A protein surface that mixes hydrocarbon with polar and charged groups poses a double problem: a partner must cover the nonpolar parts while making up for the water it strips from the polar ones. The MPN domain-containing protein from Gammaproteobacteria presents such a surface, with aliphatic side chains on its strands and polar residues in nearby loops. The binder here is a 121-residue nanobody, numbered sequentially along its chain. All structures and binding effects are computed, and none is measured.

Target sequence: MQYHDYEVFALLLLDTQHRVIAFRELFRGTLDSASVYPREVVKTALERNAAAVLLIHNHPSRNPEPSRADRELTIKLKDALNMVGTRTLDHIVVACEGCVSLAELGYL

Starting nanobody: QVQLVESGGGLVQPGGSLRLSCAASGFNFRLSIMNWVRQPPGKGLEWVSGILPNDTGTTYADSVEGRFTIIRDNDKKMVYLQMTSLKTEDTAVYYCARYDILGRRADPEHEGQGTQVTVSS

Each round mutates the current lead, initially this nanobody, and mutations carry forward only when predicted binding improves.

Round 1 makes L52V+L102M. Binder Leu52 rests against target His18 and Leu89, and binder Leu102 against target Met1. Once both mutations are made, the nanobody is predicted to grip more loosely than the current lead. Val52 only grazes target Leu14, Leu54 and Leu89, while Met102 meets target Ile56. Valine may be too short, though either mutation could be responsible.

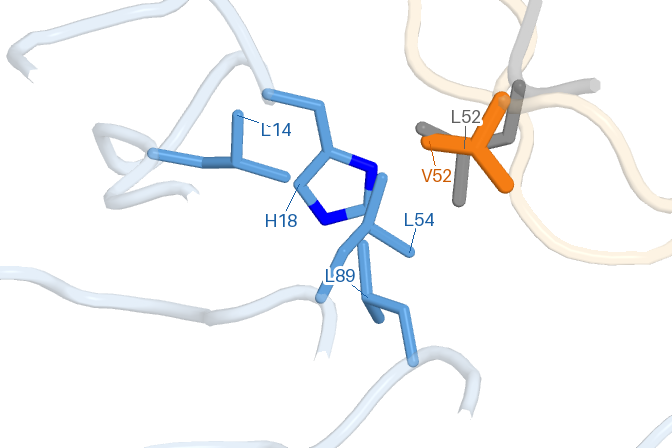
L52V, with the old side chain gray, the new one orange, and target Leu14, His18, Leu54 and Leu89 blue. Only one of the repeated predictions is pictured each time, with dashes for its possible hydrogen bonds; the text goes by what most predictions agree on, which may be fewer bonds.

Round 2, L102R, replaces the leucine beside target Met1. Predicted affinity goes down sharply. The model cannot place the variant reliably, plausibly because a charged group is costly in these nonpolar surroundings.

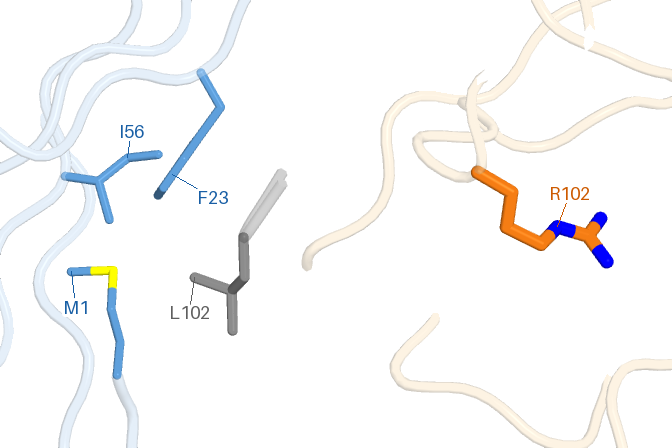
L102R laid onto the earlier pose, with target Met1, Phe23 and Ile56.

Round 3 makes Y99E+I101L. Binder Tyr99 covers target Leu12 and Val20, and binder Ile101 sits against target Leu12, Ile56 and Ile92. Against the current lead, the variant loses heavily on predicted affinity. No dependable binding geometry emerges. Burying a carboxylate is probably unfavorable, but the two effects are not separated.

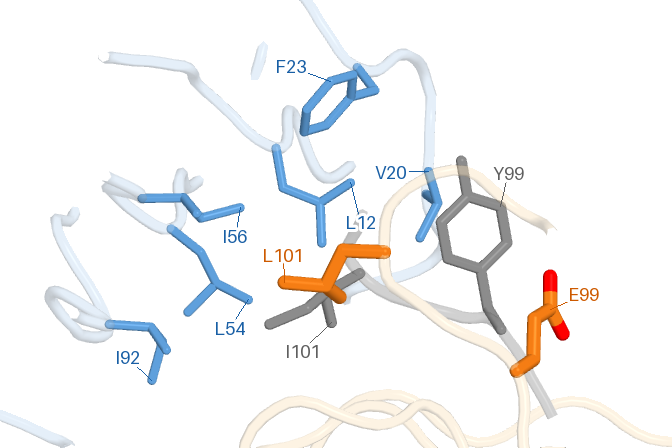
Y99E+I101L, with target Leu12, Val20, Ile56 and Ile92.

Round 4, I33L, alters a residue that only brushes target Leu12, Leu14 and Val20. The variant is expected to bind about as tightly as the current lead. Leucine also grazes target His18 and Leu54, and such light contact apparently tolerates either shape.

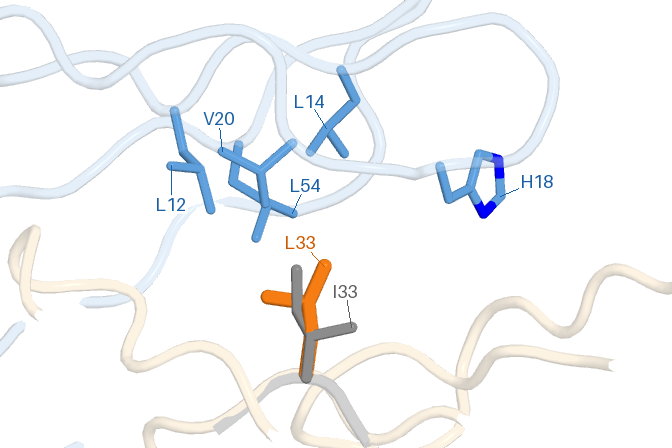
I33L, with target Leu12, Leu14, His18, Val20 and Leu54.

Round 5 makes I101L alone, at the contact with target Leu12, Ile56 and Ile92. The modelled hold is far looser, with no reliable placement. Since the two side chains are isomers, the likely issue is where they branch and how that fits the target's strands.

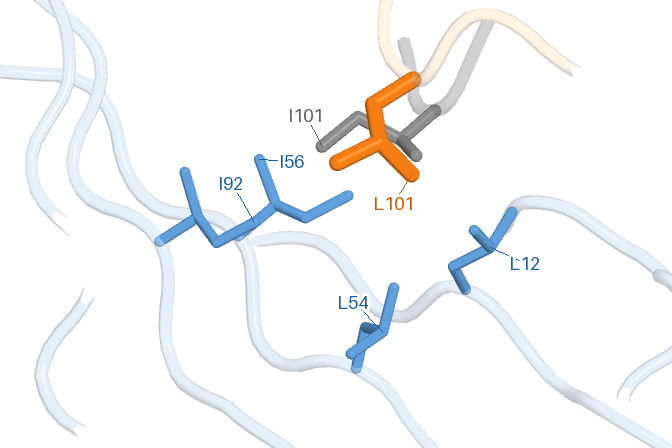
I101L, with target Leu12, Leu54, Ile56 and Ile92.

Round 6, S32N, changes a serine with no lasting target contact. With this mutation, the nanobody is predicted to grip more tightly, and it becomes the current lead. Asn32 has no steady partner on the target either, so the contacts leave the gain unexplained.

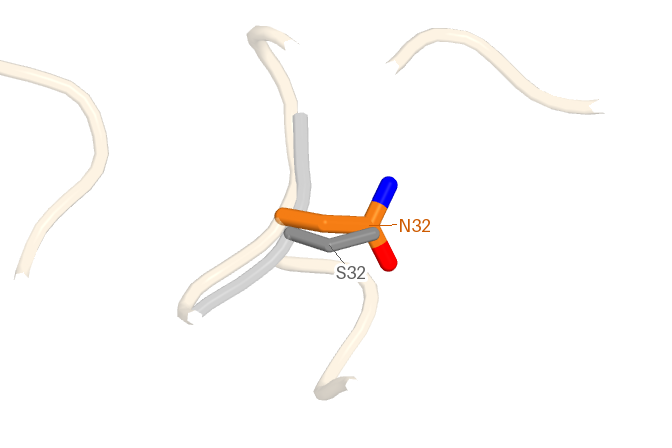
S32N, with no target residue near enough to draw.

Round 7 makes L102G+R105S. In the current lead, binder Leu102 leans on target Val94, while binder Arg105 has no persistent contact. Computed affinity goes down. Gly102 merely skims target Phe23, Ser105 remains unengaged, and binder Asp55 comes near the similarly negative target Glu104. Lost packing and repulsion may both contribute.

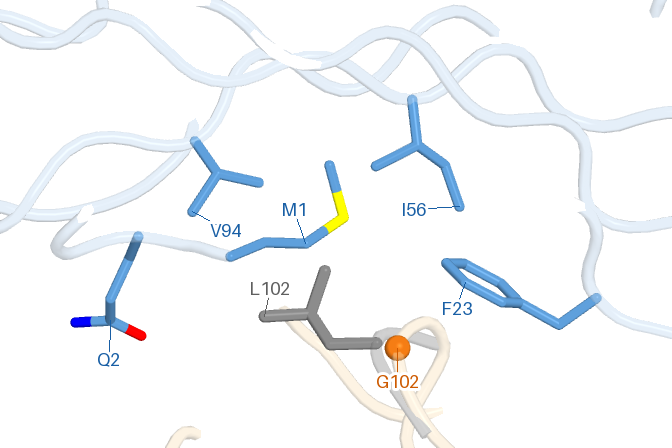
L102G, with target Met1, Phe23, Ile56 and Val94.

Round 8, T56R, replaces a threonine that does not steadily engage the target. The variant ties with the current lead on predicted affinity. Arginine just reaches target Ala103 in a helix, probably too lightly to matter.

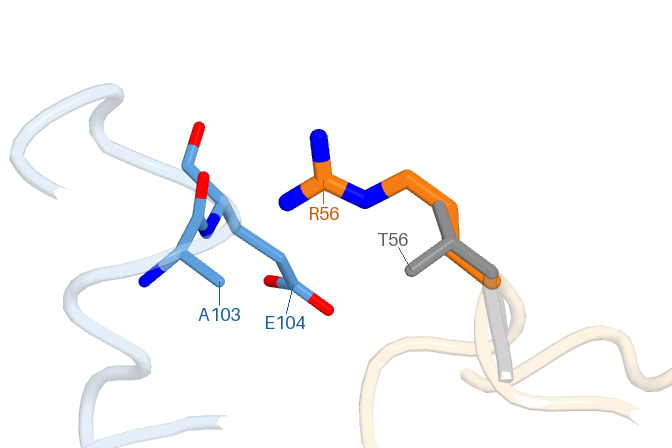
T56R, with target Ala103 and Glu104.

Round 9, R30G, changes the arginine that forms a salt bridge with target Glu104. The variant is expected to bind much less tightly, and its position on the target becomes uncertain. Loss of the charge pair is a likely cause, perhaps compounded by glycine's flexibility.

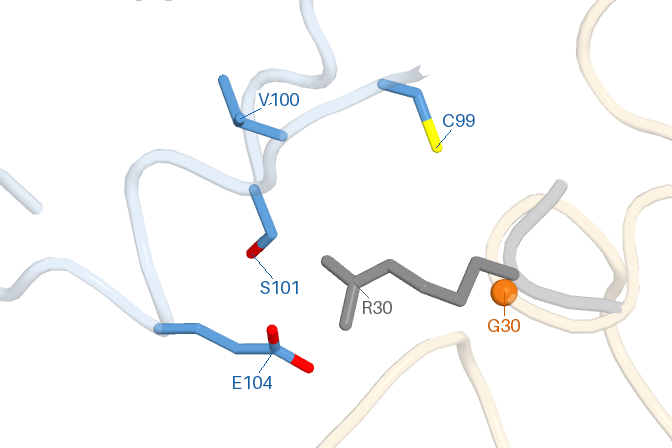
R30G laid onto the earlier pose, with target Cys99, Val100, Ser101 and Glu104.

Round 10 repeats I101L, now alongside binder Asn32, with the isoleucine still against target Leu12, Ile56 and Ile92. Judged against the current lead, the modelled hold is looser, though the penalty is milder than in round 5. Leucine keeps close contact only with target Ile92, supporting the inference that shape matters.

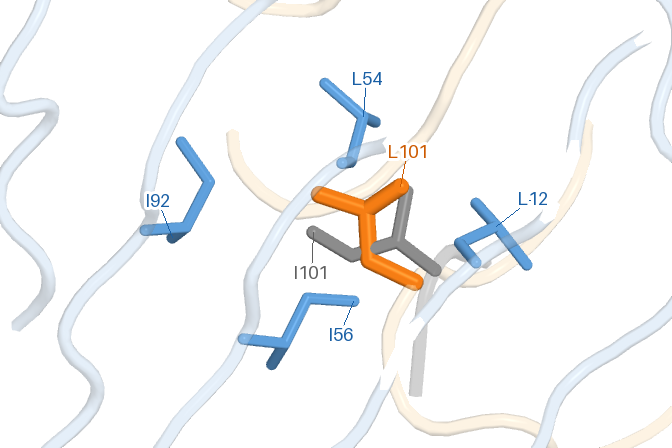
I101L, with target Leu12, Leu54, Ile56 and Ile92.

Round 11 isolates L102G, at the contact with target Val94. Once it is made, the predicted grip loosens. Glycine only brushes target Met1 and Phe23. This mutation thus costs binding without R105S, probably by leaving nonpolar surface uncovered.

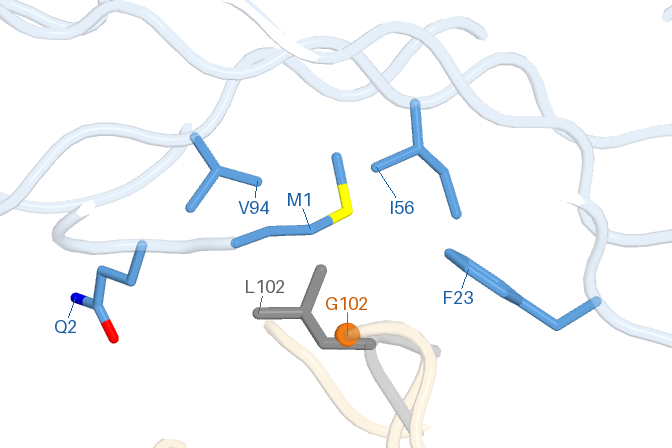
L102G, with target Met1, Phe23, Ile56 and Val94.

Round 12 makes G103S+A106E. Binder Gly103 grazes target Phe23, and binder Ala106 has no steady contact. Predicted affinity goes up, and both mutations join the current lead. Ser103 makes no lasting contact and Glu106 only skims target Val20 and Ile21, but binder Arg104 gains a salt bridge to target Glu25 while nearing the positive target Arg28. The pair may reposition the loop so that attraction outweighs repulsion, and neither mutation can be credited alone.

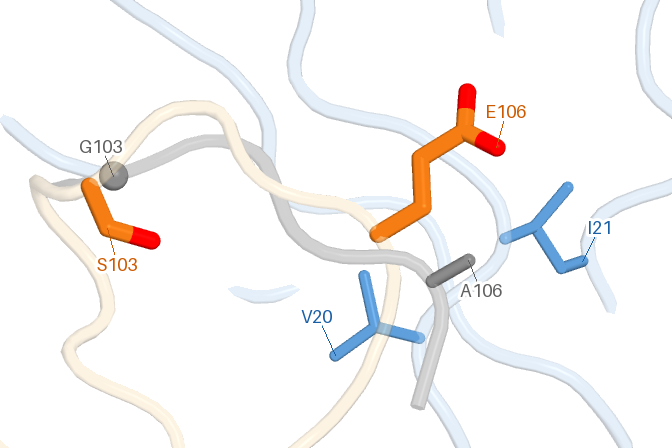
G103S+A106E, with target Val20 and Ile21.

Round 13, T59Q, replaces a threonine that lies against target Gln17 and His18 and hydrogen-bonds to the backbone of the former. The variant loses by a wide margin on computed affinity. Glutamine keeps both neighbors but bonds to target His18 instead, and binder Pro53 loses its packing with target Ile92. The longer side chain may push the surfaces out of register.

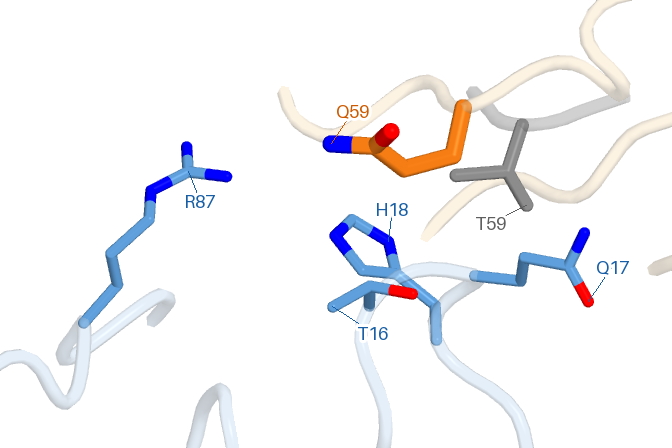
T59Q, with target Thr16, Gln17, His18 and Arg87.

Round 14 makes R104I+R105F. Binder Arg104 lies on target Phe23 and pairs with target Glu25 near Arg28, while binder Arg105 brushes target Val20. The variant is predicted to bind far less tightly. Ile104 retains the Phe23 contact but cannot form the salt bridge, and Phe105 finds no steady partner. The missing charge pair is the likeliest cause, although it is not tested separately.

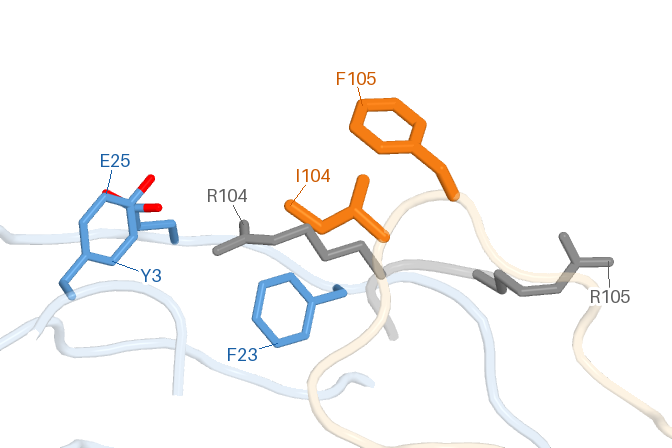
R104I+R105F, with target Tyr3, Phe23 and Glu25.

Round 15 makes N54L+E106Y. Binder Asn54 hydrogen-bonds to target Asp90 and rests on target Glu104, while binder Glu106 skims target Val20 and Ile21. The modelled hold is much looser. Leu54 settles against target Cys99 and Ser101, Tyr106 grazes target Val20, and binder Arg104 is no longer close to target Arg28. The lost hydrogen bond may outweigh any relief of repulsion, though E106Y could contribute.

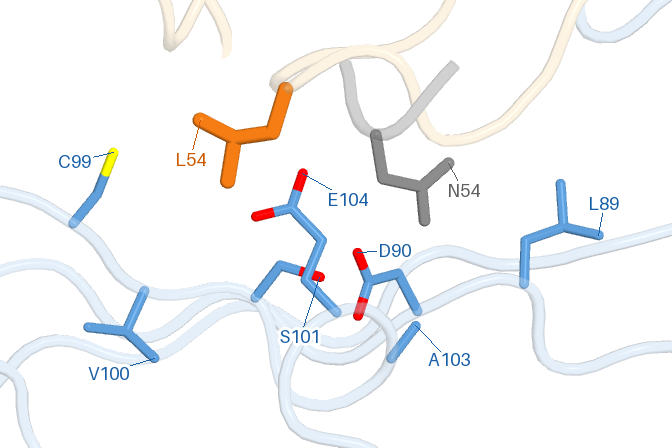
N54L, with target Asp90, Cys99, Ser101 and Glu104.

Round 16, E106Q, neutralizes the glutamate that lightly touches target Val20 and Ile21. The nanobody is expected to grip about as tightly as the current lead. Glutamine makes the same faint contacts, suggesting that the charge is dispensable.

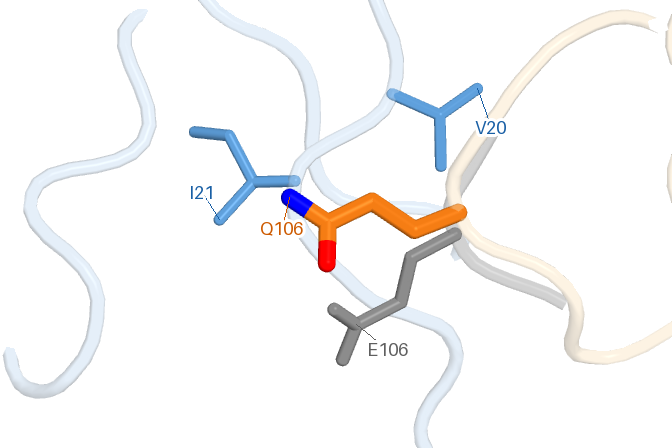
E106Q, with target Val20 and Ile21.

Round 17, D55G, removes a side chain with no stable target contact. Computed affinity goes up, and the variant becomes the current lead. Gly55 is also unengaged, but binder Gly57 gains a backbone hydrogen bond to target His18. Glycine may permit a loop conformation that brings this bond within reach.

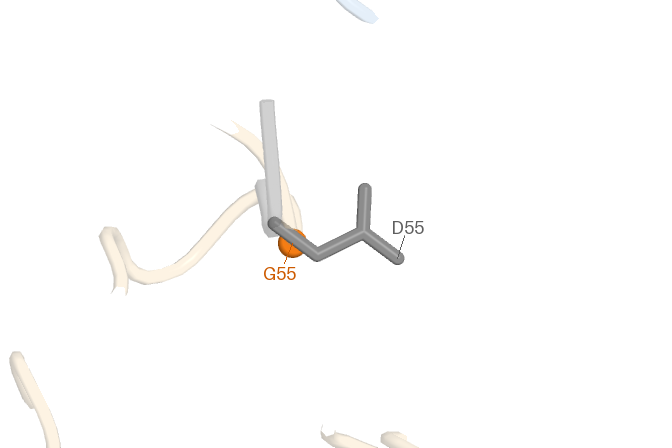
D55G, with no target residue near enough to draw.

Round 18, R105K, changes the arginine that brushes target Val20. The variant ties on predicted affinity, so arginine stays. Lysine preserves both the charge and the light contact, which probably explains the tie.

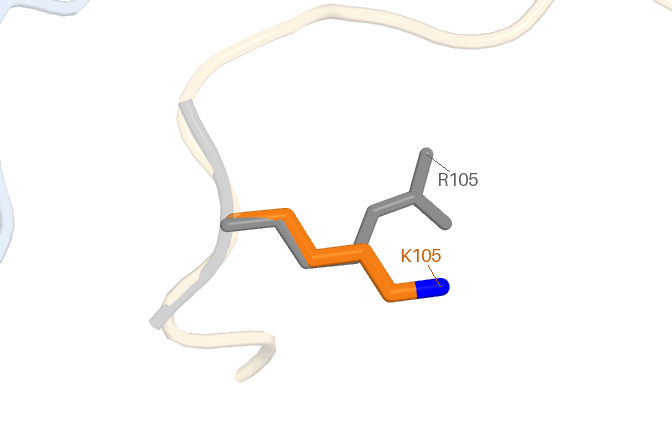
R105K, with no target residue near enough to draw.

The best design carries S32N+D55G+G103S+A106E and is predicted to bind far better than the starting nanobody.

Final nanobody: QVQLVESGGGLVQPGGSLRLSCAASGFNFRLNIMNWVRQPPGKGLEWVSGILPNGTGTTYADSVEGRFTIIRDNDKKMVYLQMTSLKTEDTAVYYCARYDILSRREDPEHEGQGTQVTVSS

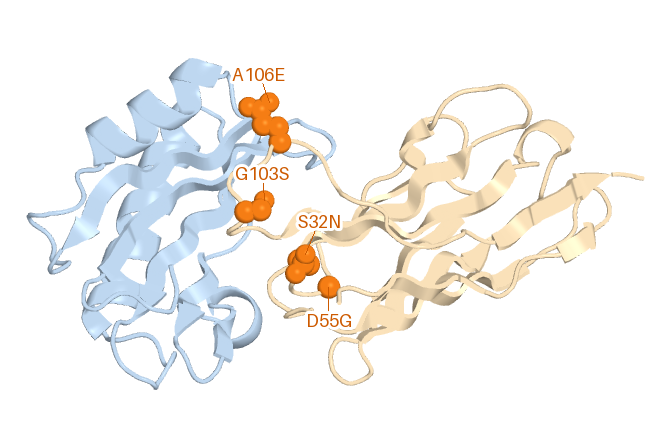
The final complex, with the target pale blue, the nanobody pale orange and the mutated side chains as orange spheres.

The predictions favor closely fitted nonpolar side chains over the target's strands: binder Tyr99 on target Leu12 and Val20, and the beta-branched binder Ile101 on target Leu12, Ile56 and Ile92. Binder Leu31, Leu52, Pro53 and Leu102 extend this cover, and binder Trp47 lies against target Gln17 and Arg19.

Around that core, they favor short polar side chains, with binder Asn54 bonding to target Asp90 and binder Thr59 to the backbone of target Gln17. Arginine suits binder position 104, opposite target Glu25. It is also preferred to glycine at binder position 30, although its initial salt bridge is not among the final contacts. The favored mutations themselves scarcely touch the target and probably act through loop shape.

The predictions argue against leucine at binder position 101, arginine or glycine at 102, and glutamine at 59. Paired mutations also caution, less directly, against shortening binder Leu52, putting a charge at 99, or making 54 or 104 nonpolar. The single substitutions tried at binder positions 33, 56, 105 and 106 make little predicted difference.